The target was a bacterial phage ABA sandwich domain-containing protein.

Target sequence: MTNTPYSVWIEAEQWEQLWNEDDDNTGVVVRFEGGSEWMATFFTYQNIFSMAKKNEETGECLRGSYFWASEMILVRKVTRIDIEVVIKNLLADGTFESVFKLCED

Starting antibody Fv, with VH and VL each numbered sequentially: VH: QVQLVQSGAEVKKPGASVKVSCKASGYSSRLAMLHWVRQAPGQGLEWMGYILTMFGHTKYNEKFKGKATMTSDTSASTAYMELSSLRSDDTAVYYCARSNIWTGAKLHYWGQGTTVTVSS VL: DIVMTQSPSTLSASVGDRVTITCKASQSGVKALAWYQQKPGKAPKLLISDATKLESGVPSRFSGSGSGTEFTLTISSLQPDDFATYFCQQLTYSPTTFGQGTKLEIK

The predicted pose of the binder on its target:
Amino acid sequence: MTNTPYSVWIEAEQWEQLWNEDDDNTGVVVRFEGGSEWMATFFTYQNIFSMAKKNEETGECLRGSYFWASEMILVRKVTRIDIEVVIKNLLADGTFESVFKLCED
Amino acid sequence: QVQLVQSGAEVKKPGASVKVSCKASGYSSRLAMLHWVRQAPGQGLEWMGYILTMFGHTKYNEKFKGKATMTSDTSASTAYMELSSLRSDDTAVYYCARSNIWTGAKLHYWGQGTTVTVSS
Amino acid sequence: DIVMTQSPSTLSASVGDRVTITCKASQSGVKALAWYQQKPGKAPKLLISDATKLESGVPSRFSGSGSGTEFTLTISSLQPDDFATYFCQQLTYSPTTFGQGTKLEIK
């Protein structure tokens, strides 16, 4: 897995408006040459607080008393470069499969 | 193989709304882009937008913002498209169509279409 | 929005004929182009992707060519099953847009 070629798909790159690299979240899918696809959601640290404040207004998650997401990765900034650096590091230290979830058919 | 089955034909009066459903079967992949395409009588195809079923994100053709609302229920493998404030020129066949995240808007799988007729 | 203009709007042909349908983009730079076949009362069917790539299960008599602003769909020897309406779709610019269609009729 560490040396297997892969592609990175970033949900935010499909948006019409530019995302805020300091305060946003996006889905990320990694596809390896063997065909396996793995997903996680990247959040900026700032975005966790922004989401909690939004939830206070909408009522979600007990009005922002908690926040959760499946396969969550927290980053300082959420750019393609930052995401790719994290993926490379998780592959190199052998933790990728415990952090990303395999997308099964 | 993926099959998309849409809800039945609707006849509505101007000012009403309609919600069309699109149920997917024959697959379990969670990385789908579900598109909606309109075809008015005797006319060509218009892309309305998509929903990323795994992530819930939507992208609308600007022409349909405020007119169409796309949602999904992943537990039921069903997507919905609601048209509001119907007018006679909303009369059309509405298709759902599916691609995956890597192929963009290449529409490999299509529902059978749902005819919406808006008349007084 | 990119306008895709197809020509001709209607084409009459006989079984065995070679037919060509043209799709022209209102702006240069279109790279991703698809062709669809639609029979009356049916959903469209994808034939060609990326201007030239034949989709699985599509007969080899169908071919696509072109780049930039002008693209063609060719049927080398027309069969009875080929009488339908054909649409191009550009996928390079948002929103994705379709041509107005070319109806291929039996002569």

All structures and binding effects described here were predicted, and none was measured.

The first trial, VH I101→M in CDR-H3, ranked far worse than the starting design, which remained the baseline. The isoleucine had made a backbone hydrogen bond to target W9 and rested against target W9 and V29. With methionine, the antibody could not be placed reliably on the target. A longer, more flexible side chain may have fitted this hydrophobic patch less well than isoleucine did.

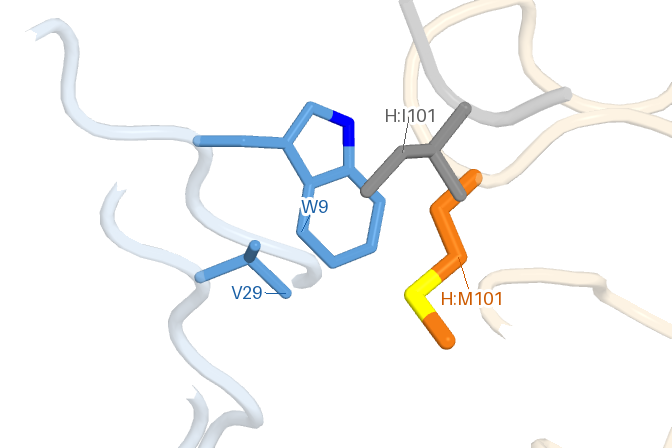
VH I101→M, with the old side chain in gray, the new one in orange, and target W9 and V29 in blue. These views use one predicted model apiece and draw its polar contacts as dashes; the text counts only contacts that most of the models share.

VH Y50→S in CDR-H2 was predicted to improve binding and became the new baseline. The tyrosine had only grazed target Q14, and the serine made no consistent contact, but the antibody shifted on the target. VH K59 now lay against target W15, while VL T92 met target E16 and formed a hydrogen bond with it, backbone to backbone. In exchange, VH F55 lost contact with target W9 and E11. Removing a bulky ring that contributed little probably allowed the loops to settle more favorably.

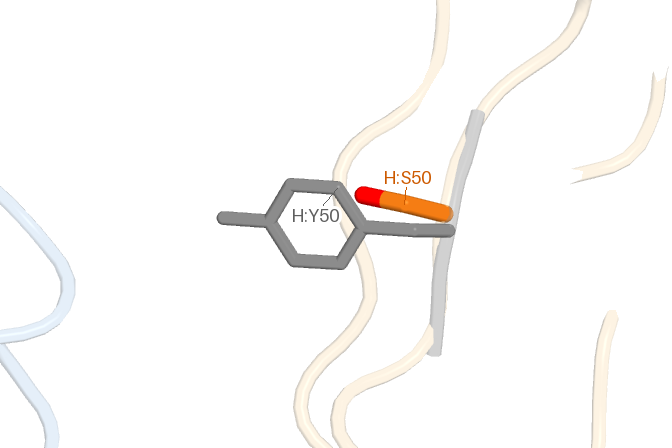
VH Y50→S, with the old binder overlaid on the new pose and no target residue near enough to be drawn.

The substitution VH W102→M in CDR-H3 was expected to reduce affinity sharply and was discarded. The tryptophan had spread across target S7, V8, W9, V29 and R31, all in strands, and hydrogen-bonded to target E37. No dependable binding mode emerged for the variant. Methionine is hydrophobic, but it has neither the broad, flat ring nor the NH donor that seemed to suit this surface.

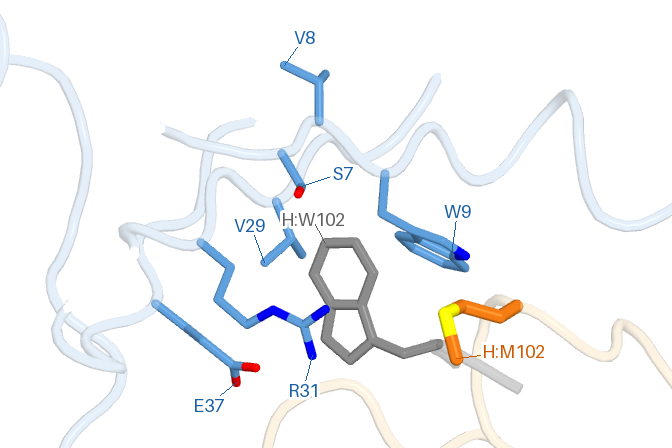
VH W102→M, overlaid on the earlier pose beside target S7, V8, W9, V29, R31 and E37.

In CDR-H2, VH F55→S ranked much worse than the baseline. The phenylalanine had covered target G27, V29 and M39, and without it the position of the antibody became uncertain. Glycine leaves room for a ring to approach a strand closely, and valine and methionine offer nonpolar surface. A small, polar serine presumably left that area uncovered.

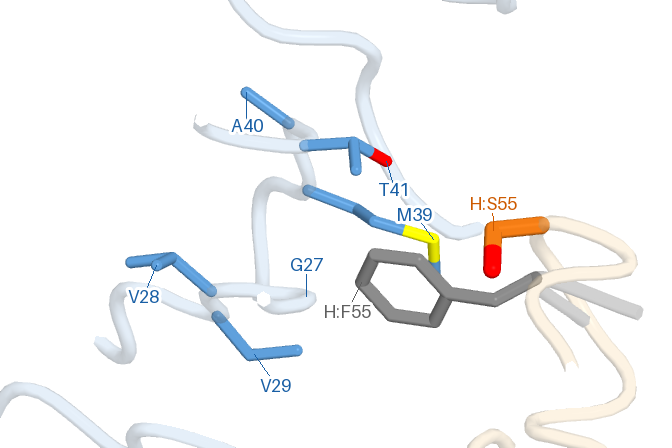
VH F55→S near target G27, V28, V29, M39, A40 and T41.

A trial of VL T92→H in CDR-L3 was predicted to impair binding, so the threonine stayed. Both residues lay against target E16 and made the same hydrogen bond between backbones, which does not require a particular side chain. The contacts did not explain the difference.

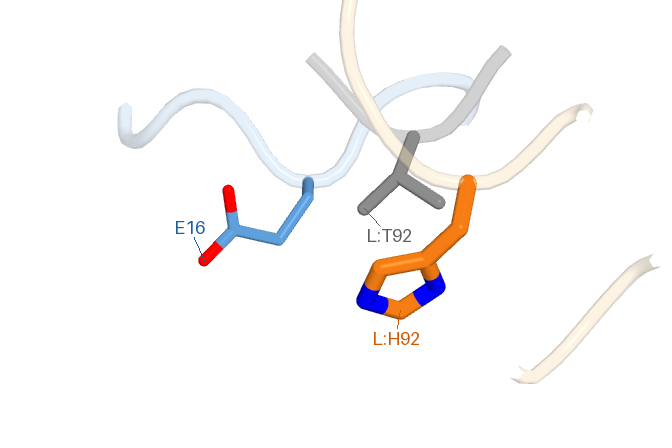
VL T92→H beside target E16.

With VH W102→F, predicted binding was severely impaired, and the baseline was kept. The variant yielded no trustworthy arrangement to compare with the tryptophan's contacts along the target strands. Phenylalanine is aromatic too, but it is smaller and cannot donate a hydrogen bond to target E37. An aromatic ring alone was apparently insufficient, although this trial could not separate the loss of area from the loss of the bond.

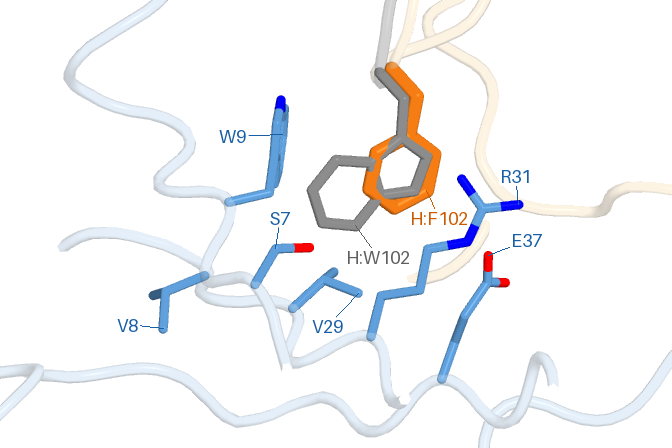
VH W102→F among target S7, V8, W9, V29, R31 and E37.

VH K59→W in CDR-H2 ranked far worse and was not retained. The lysine had leaned on target W15, whereas the variant had no well-defined placement. Two tryptophans can pack together favorably, but only with enough room and a suitable angle. Here a wide, rigid ring may not have fitted where a slender chain had.

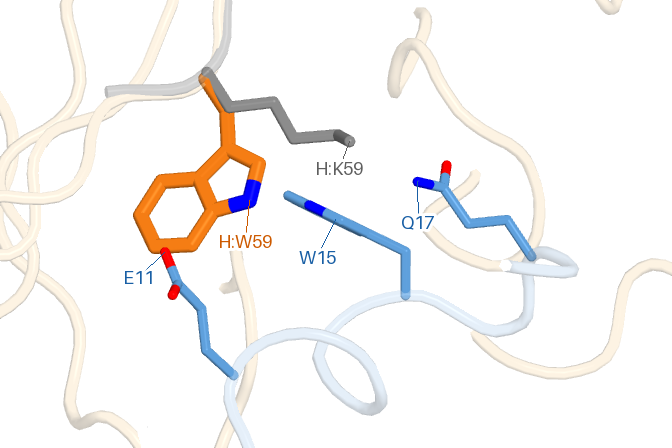
VH K59→W, overlaid on the earlier pose with target E11, W15 and Q17.

The next substitution, VL S94→A in CDR-L3, was expected to enhance affinity, and it joined VH Y50→S in the baseline. Serine and alanine both touched target W15, so no new contact accounted for the gain. One plausible reading is that a plain methyl group suited the tryptophan ring better than a hydroxyl, which is costly to take out of water unless it finds a hydrogen-bond partner.

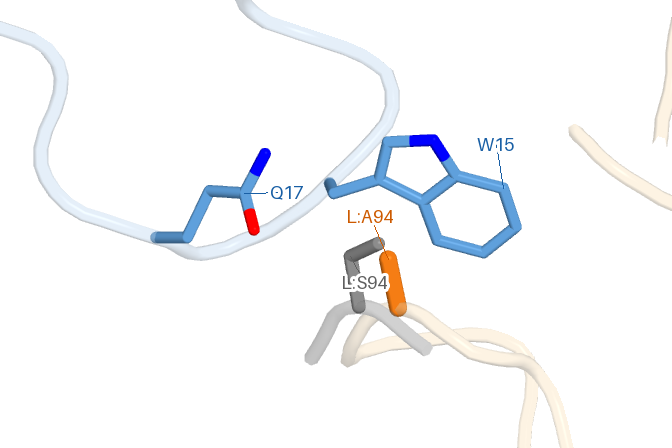
VL S94→A next to target W15 and Q17.

For VH W102→I, the prediction was a large reduction in affinity, and the tryptophan was kept. The modelled complex was too uncertain for new contacts to be assigned. A compact aliphatic side chain was unlikely to span the surface around target W9, V29 and R31, and it could not hydrogen-bond to target E37. Together with methionine and phenylalanine, isoleucine suggested that this position needed more than hydrophobicity.

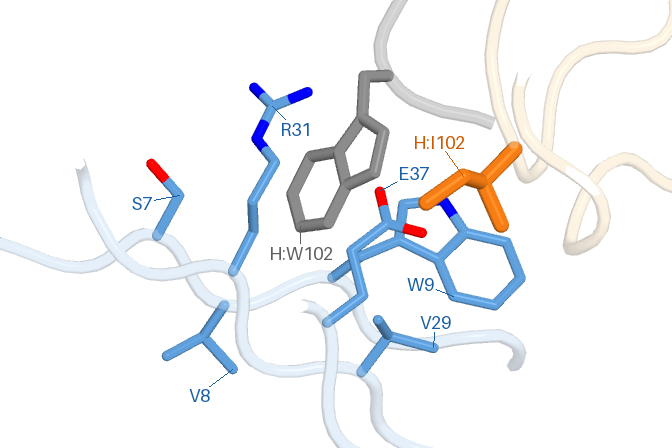
VH W102→I, superimposed on the earlier pose with target S7, V8, W9, V29, R31 and E37.

In CDR-H1, VH L31→V ranked better and was carried forward. Valine preserved the leucine's contacts with target V29 and C103, and the neighboring VH R30 gained a salt bridge to target D105. The shorter side chain may have let the loop sit more comfortably while still covering the nonpolar patch. How much the salt bridge contributed could not be told from this trial.

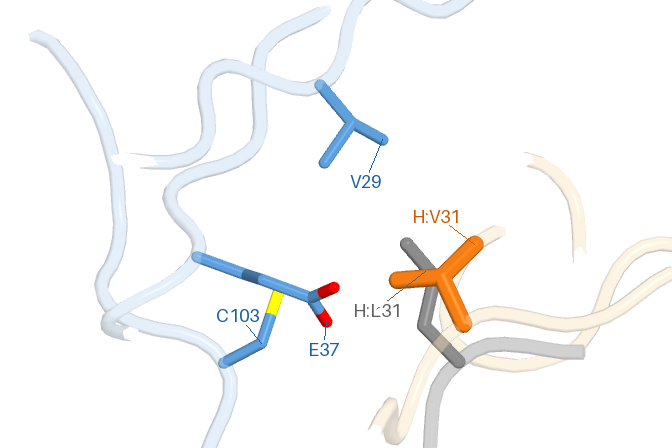
VH L31→V with target V29, E37 and C103.

At the same position, VH V31→T was predicted to impair binding, leaving valine in the baseline. Threonine gave up target V29 and C103 and instead touched and hydrogen-bonded to target E37. Meanwhile, VH S29 lost its own hydrogen bond to that glutamate, and VH R30 gained one to the backbone of target G35. Threonine resembles valine in shape but has a hydroxyl in place of a methyl. The new polar bonds apparently did not repay the lost nonpolar packing and the displaced bond.

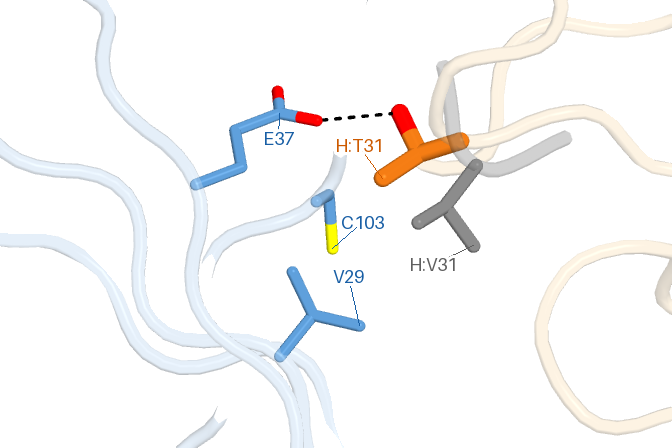
VH V31→T beside target V29, E37 and C103.

VH H57→Y in CDR-H2 was expected to reduce affinity greatly and was set aside. The histidine had sat against target E11 and hydrogen-bonded to it, but the tyrosine variant found no convincing orientation. Tyrosine can also donate a hydrogen bond, yet its hydroxyl lies farther from the backbone. It may have overshot the glutamate or crowded the site.

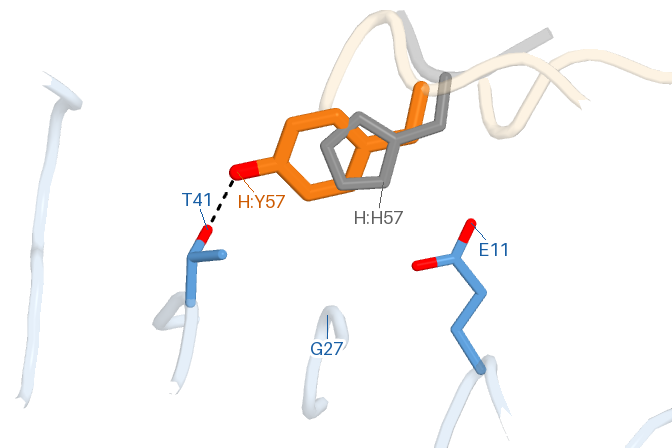
VH H57→Y near target E11, G27 and T41.

The trial of VL Y93→S in CDR-L3 ranked about level with the baseline, which stayed as it was. The tyrosine had rested on target E16, while serine only brushed target W15 and E16. The ring's contact with this charged loop residue therefore seemed to add little, a reminder that a large side chain can touch the target without being an anchor.

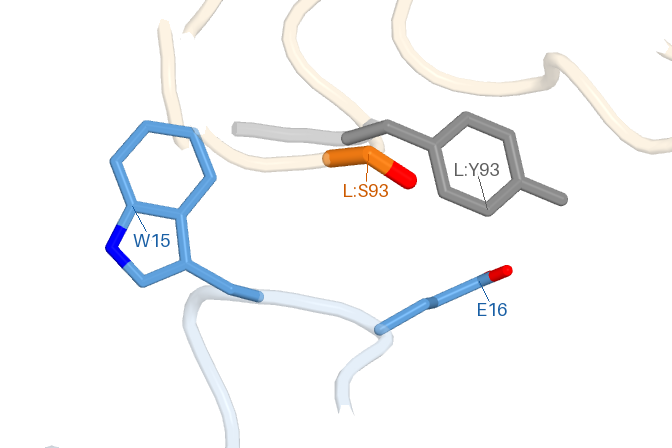
VL Y93→S alongside target W15 and E16.

VH F55→L ranked worse, and phenylalanine remained. Leucine still reached target M39 and picked up target A40, but it lost target G27 and V29. The penalty was milder than with serine. This order suggested that nonpolar bulk did part of the job, while the flat ring covered the strand surface more fully.

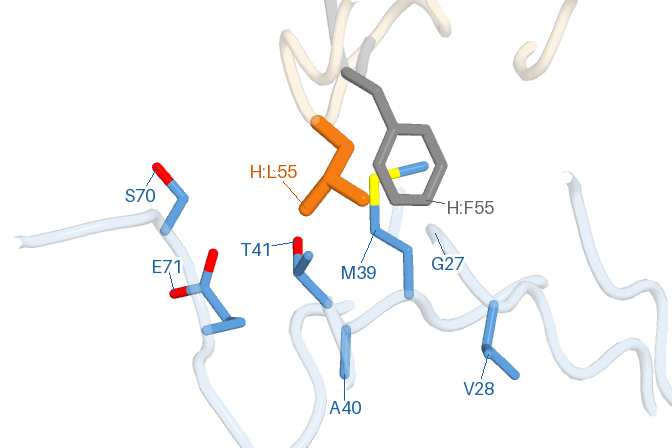
VH F55→L with nearby target residues including G27, V28, M39, A40 and T41.

The substitution VH I101→V was predicted to impair binding heavily and was dropped. Valine kept both the backbone hydrogen bond and the packing with target W9, but no longer reached target V29. It is only one carbon smaller than isoleucine, so that extra reach appeared to matter a great deal. Since the longer methionine had also fared badly, the site probably required isoleucine's particular combination of length and branching.

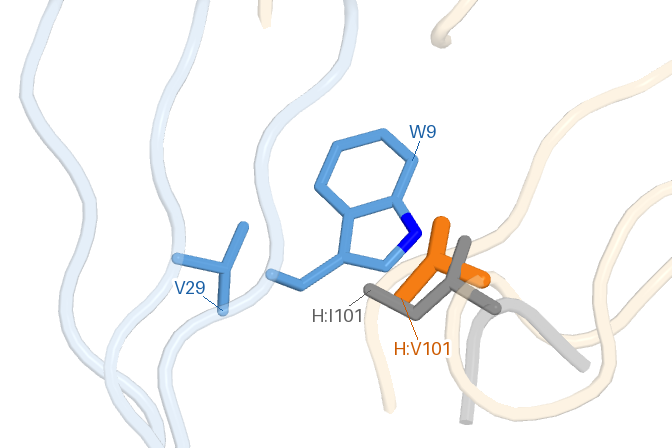
VH I101→V beside target W9 and V29.

With VH R30→S in CDR-H1, expected affinity was essentially unchanged, and the baseline kept its arginine. That side chain had run along target C103, E104 and D105 and formed the salt bridge to the aspartate, whereas serine merely skimmed target E37 and E104. Salt bridges often yield little when water competes for both charges, which may have been the case here. The result also made this bridge an unlikely main cause of the gain from VH L31→V.

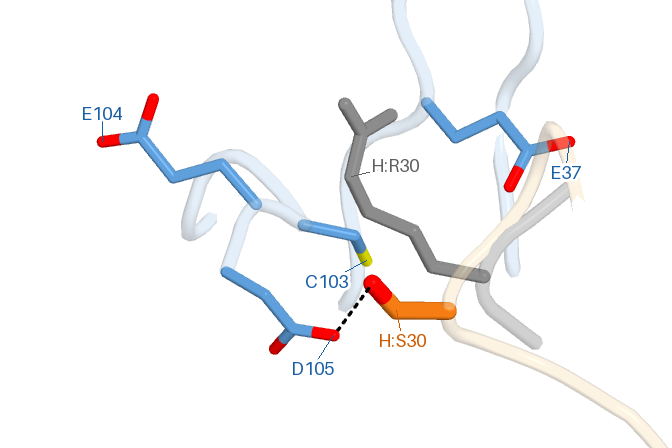
VH R30→S near target E37, C103, E104 and D105.

VH K59→R ranked worse and was not adopted. Arginine maintained the contact with target W15 and added a hydrogen bond to target Q17, so the contacts alone did not account for the decline. Both arginine and tryptophan are bulkier than lysine, which hinted that space at this position was limited.

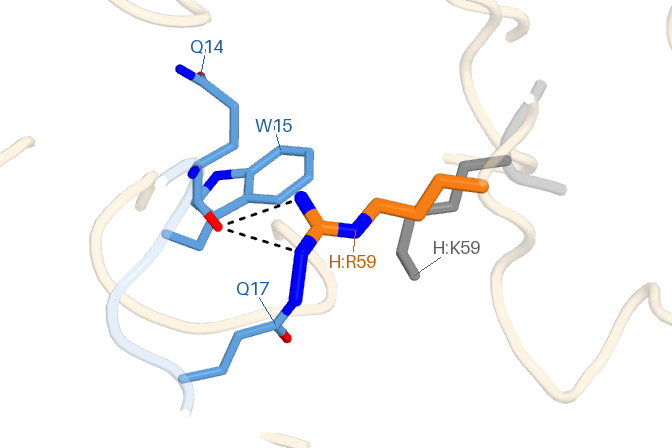
VH K59→R with target Q14, W15 and Q17.

The best design combined VH L31→V, VH Y50→S and VL S94→A. It ranked far better than the starting antibody, and its interface was predicted with confidence.

Final sequence: VH: QVQLVQSGAEVKKPGASVKVSCKASGYSSRVAMLHWVRQAPGQGLEWMGSILTMFGHTKYNEKFKGKATMTSDTSASTAYMELSSLRSDDTAVYYCARSNIWTGAKLHYWGQGTTVTVSS VL: DIVMTQSPSTLSASVGDRVTITCKASQSGVKALAWYQQKPGKAPKLLISDATKLESGVPSRFSGSGSGTEFTLTISSLQPDDFATYFCQQLTYAPTTFGQGTKLEIK

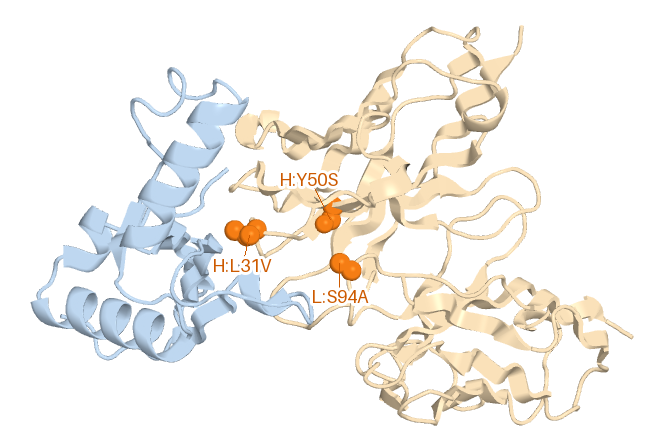
The whole final complex, with the target in pale blue, the binder in pale orange, and the side chains of VH V31, VH S50 and VL A94 as orange spheres.

Against this target, the predictions favored closely fitted nonpolar side chains over the strands around target W9, V29 and M39. VH W102, VH I101 and VH F55 appeared to carry that part of the interface, supplying a broad ring with a donor for target E37, a branched chain long enough to reach target V29, and a flat ring over target G27. Nearby, histidine was preferred at VH 57 for target E11, and lysine at VH 59 for target W15. Threonine was preferred to histidine at VL 92, whose backbone paired with that of target E16.

Around these positions, the predictions favored smaller residues: serine at VH 50, a nonpolar valine at VH 31, and alanine at VL 94 against target W15. VH R30 and VL Y93 each tolerated serine and seemed to contribute little. The changes to avoid were shrinking or reshaping the central hydrophobic residues, even conservatively, adding bulk at VH 57 or VH 59, and trading the nonpolar contacts of VH 31 for a hydrogen bond.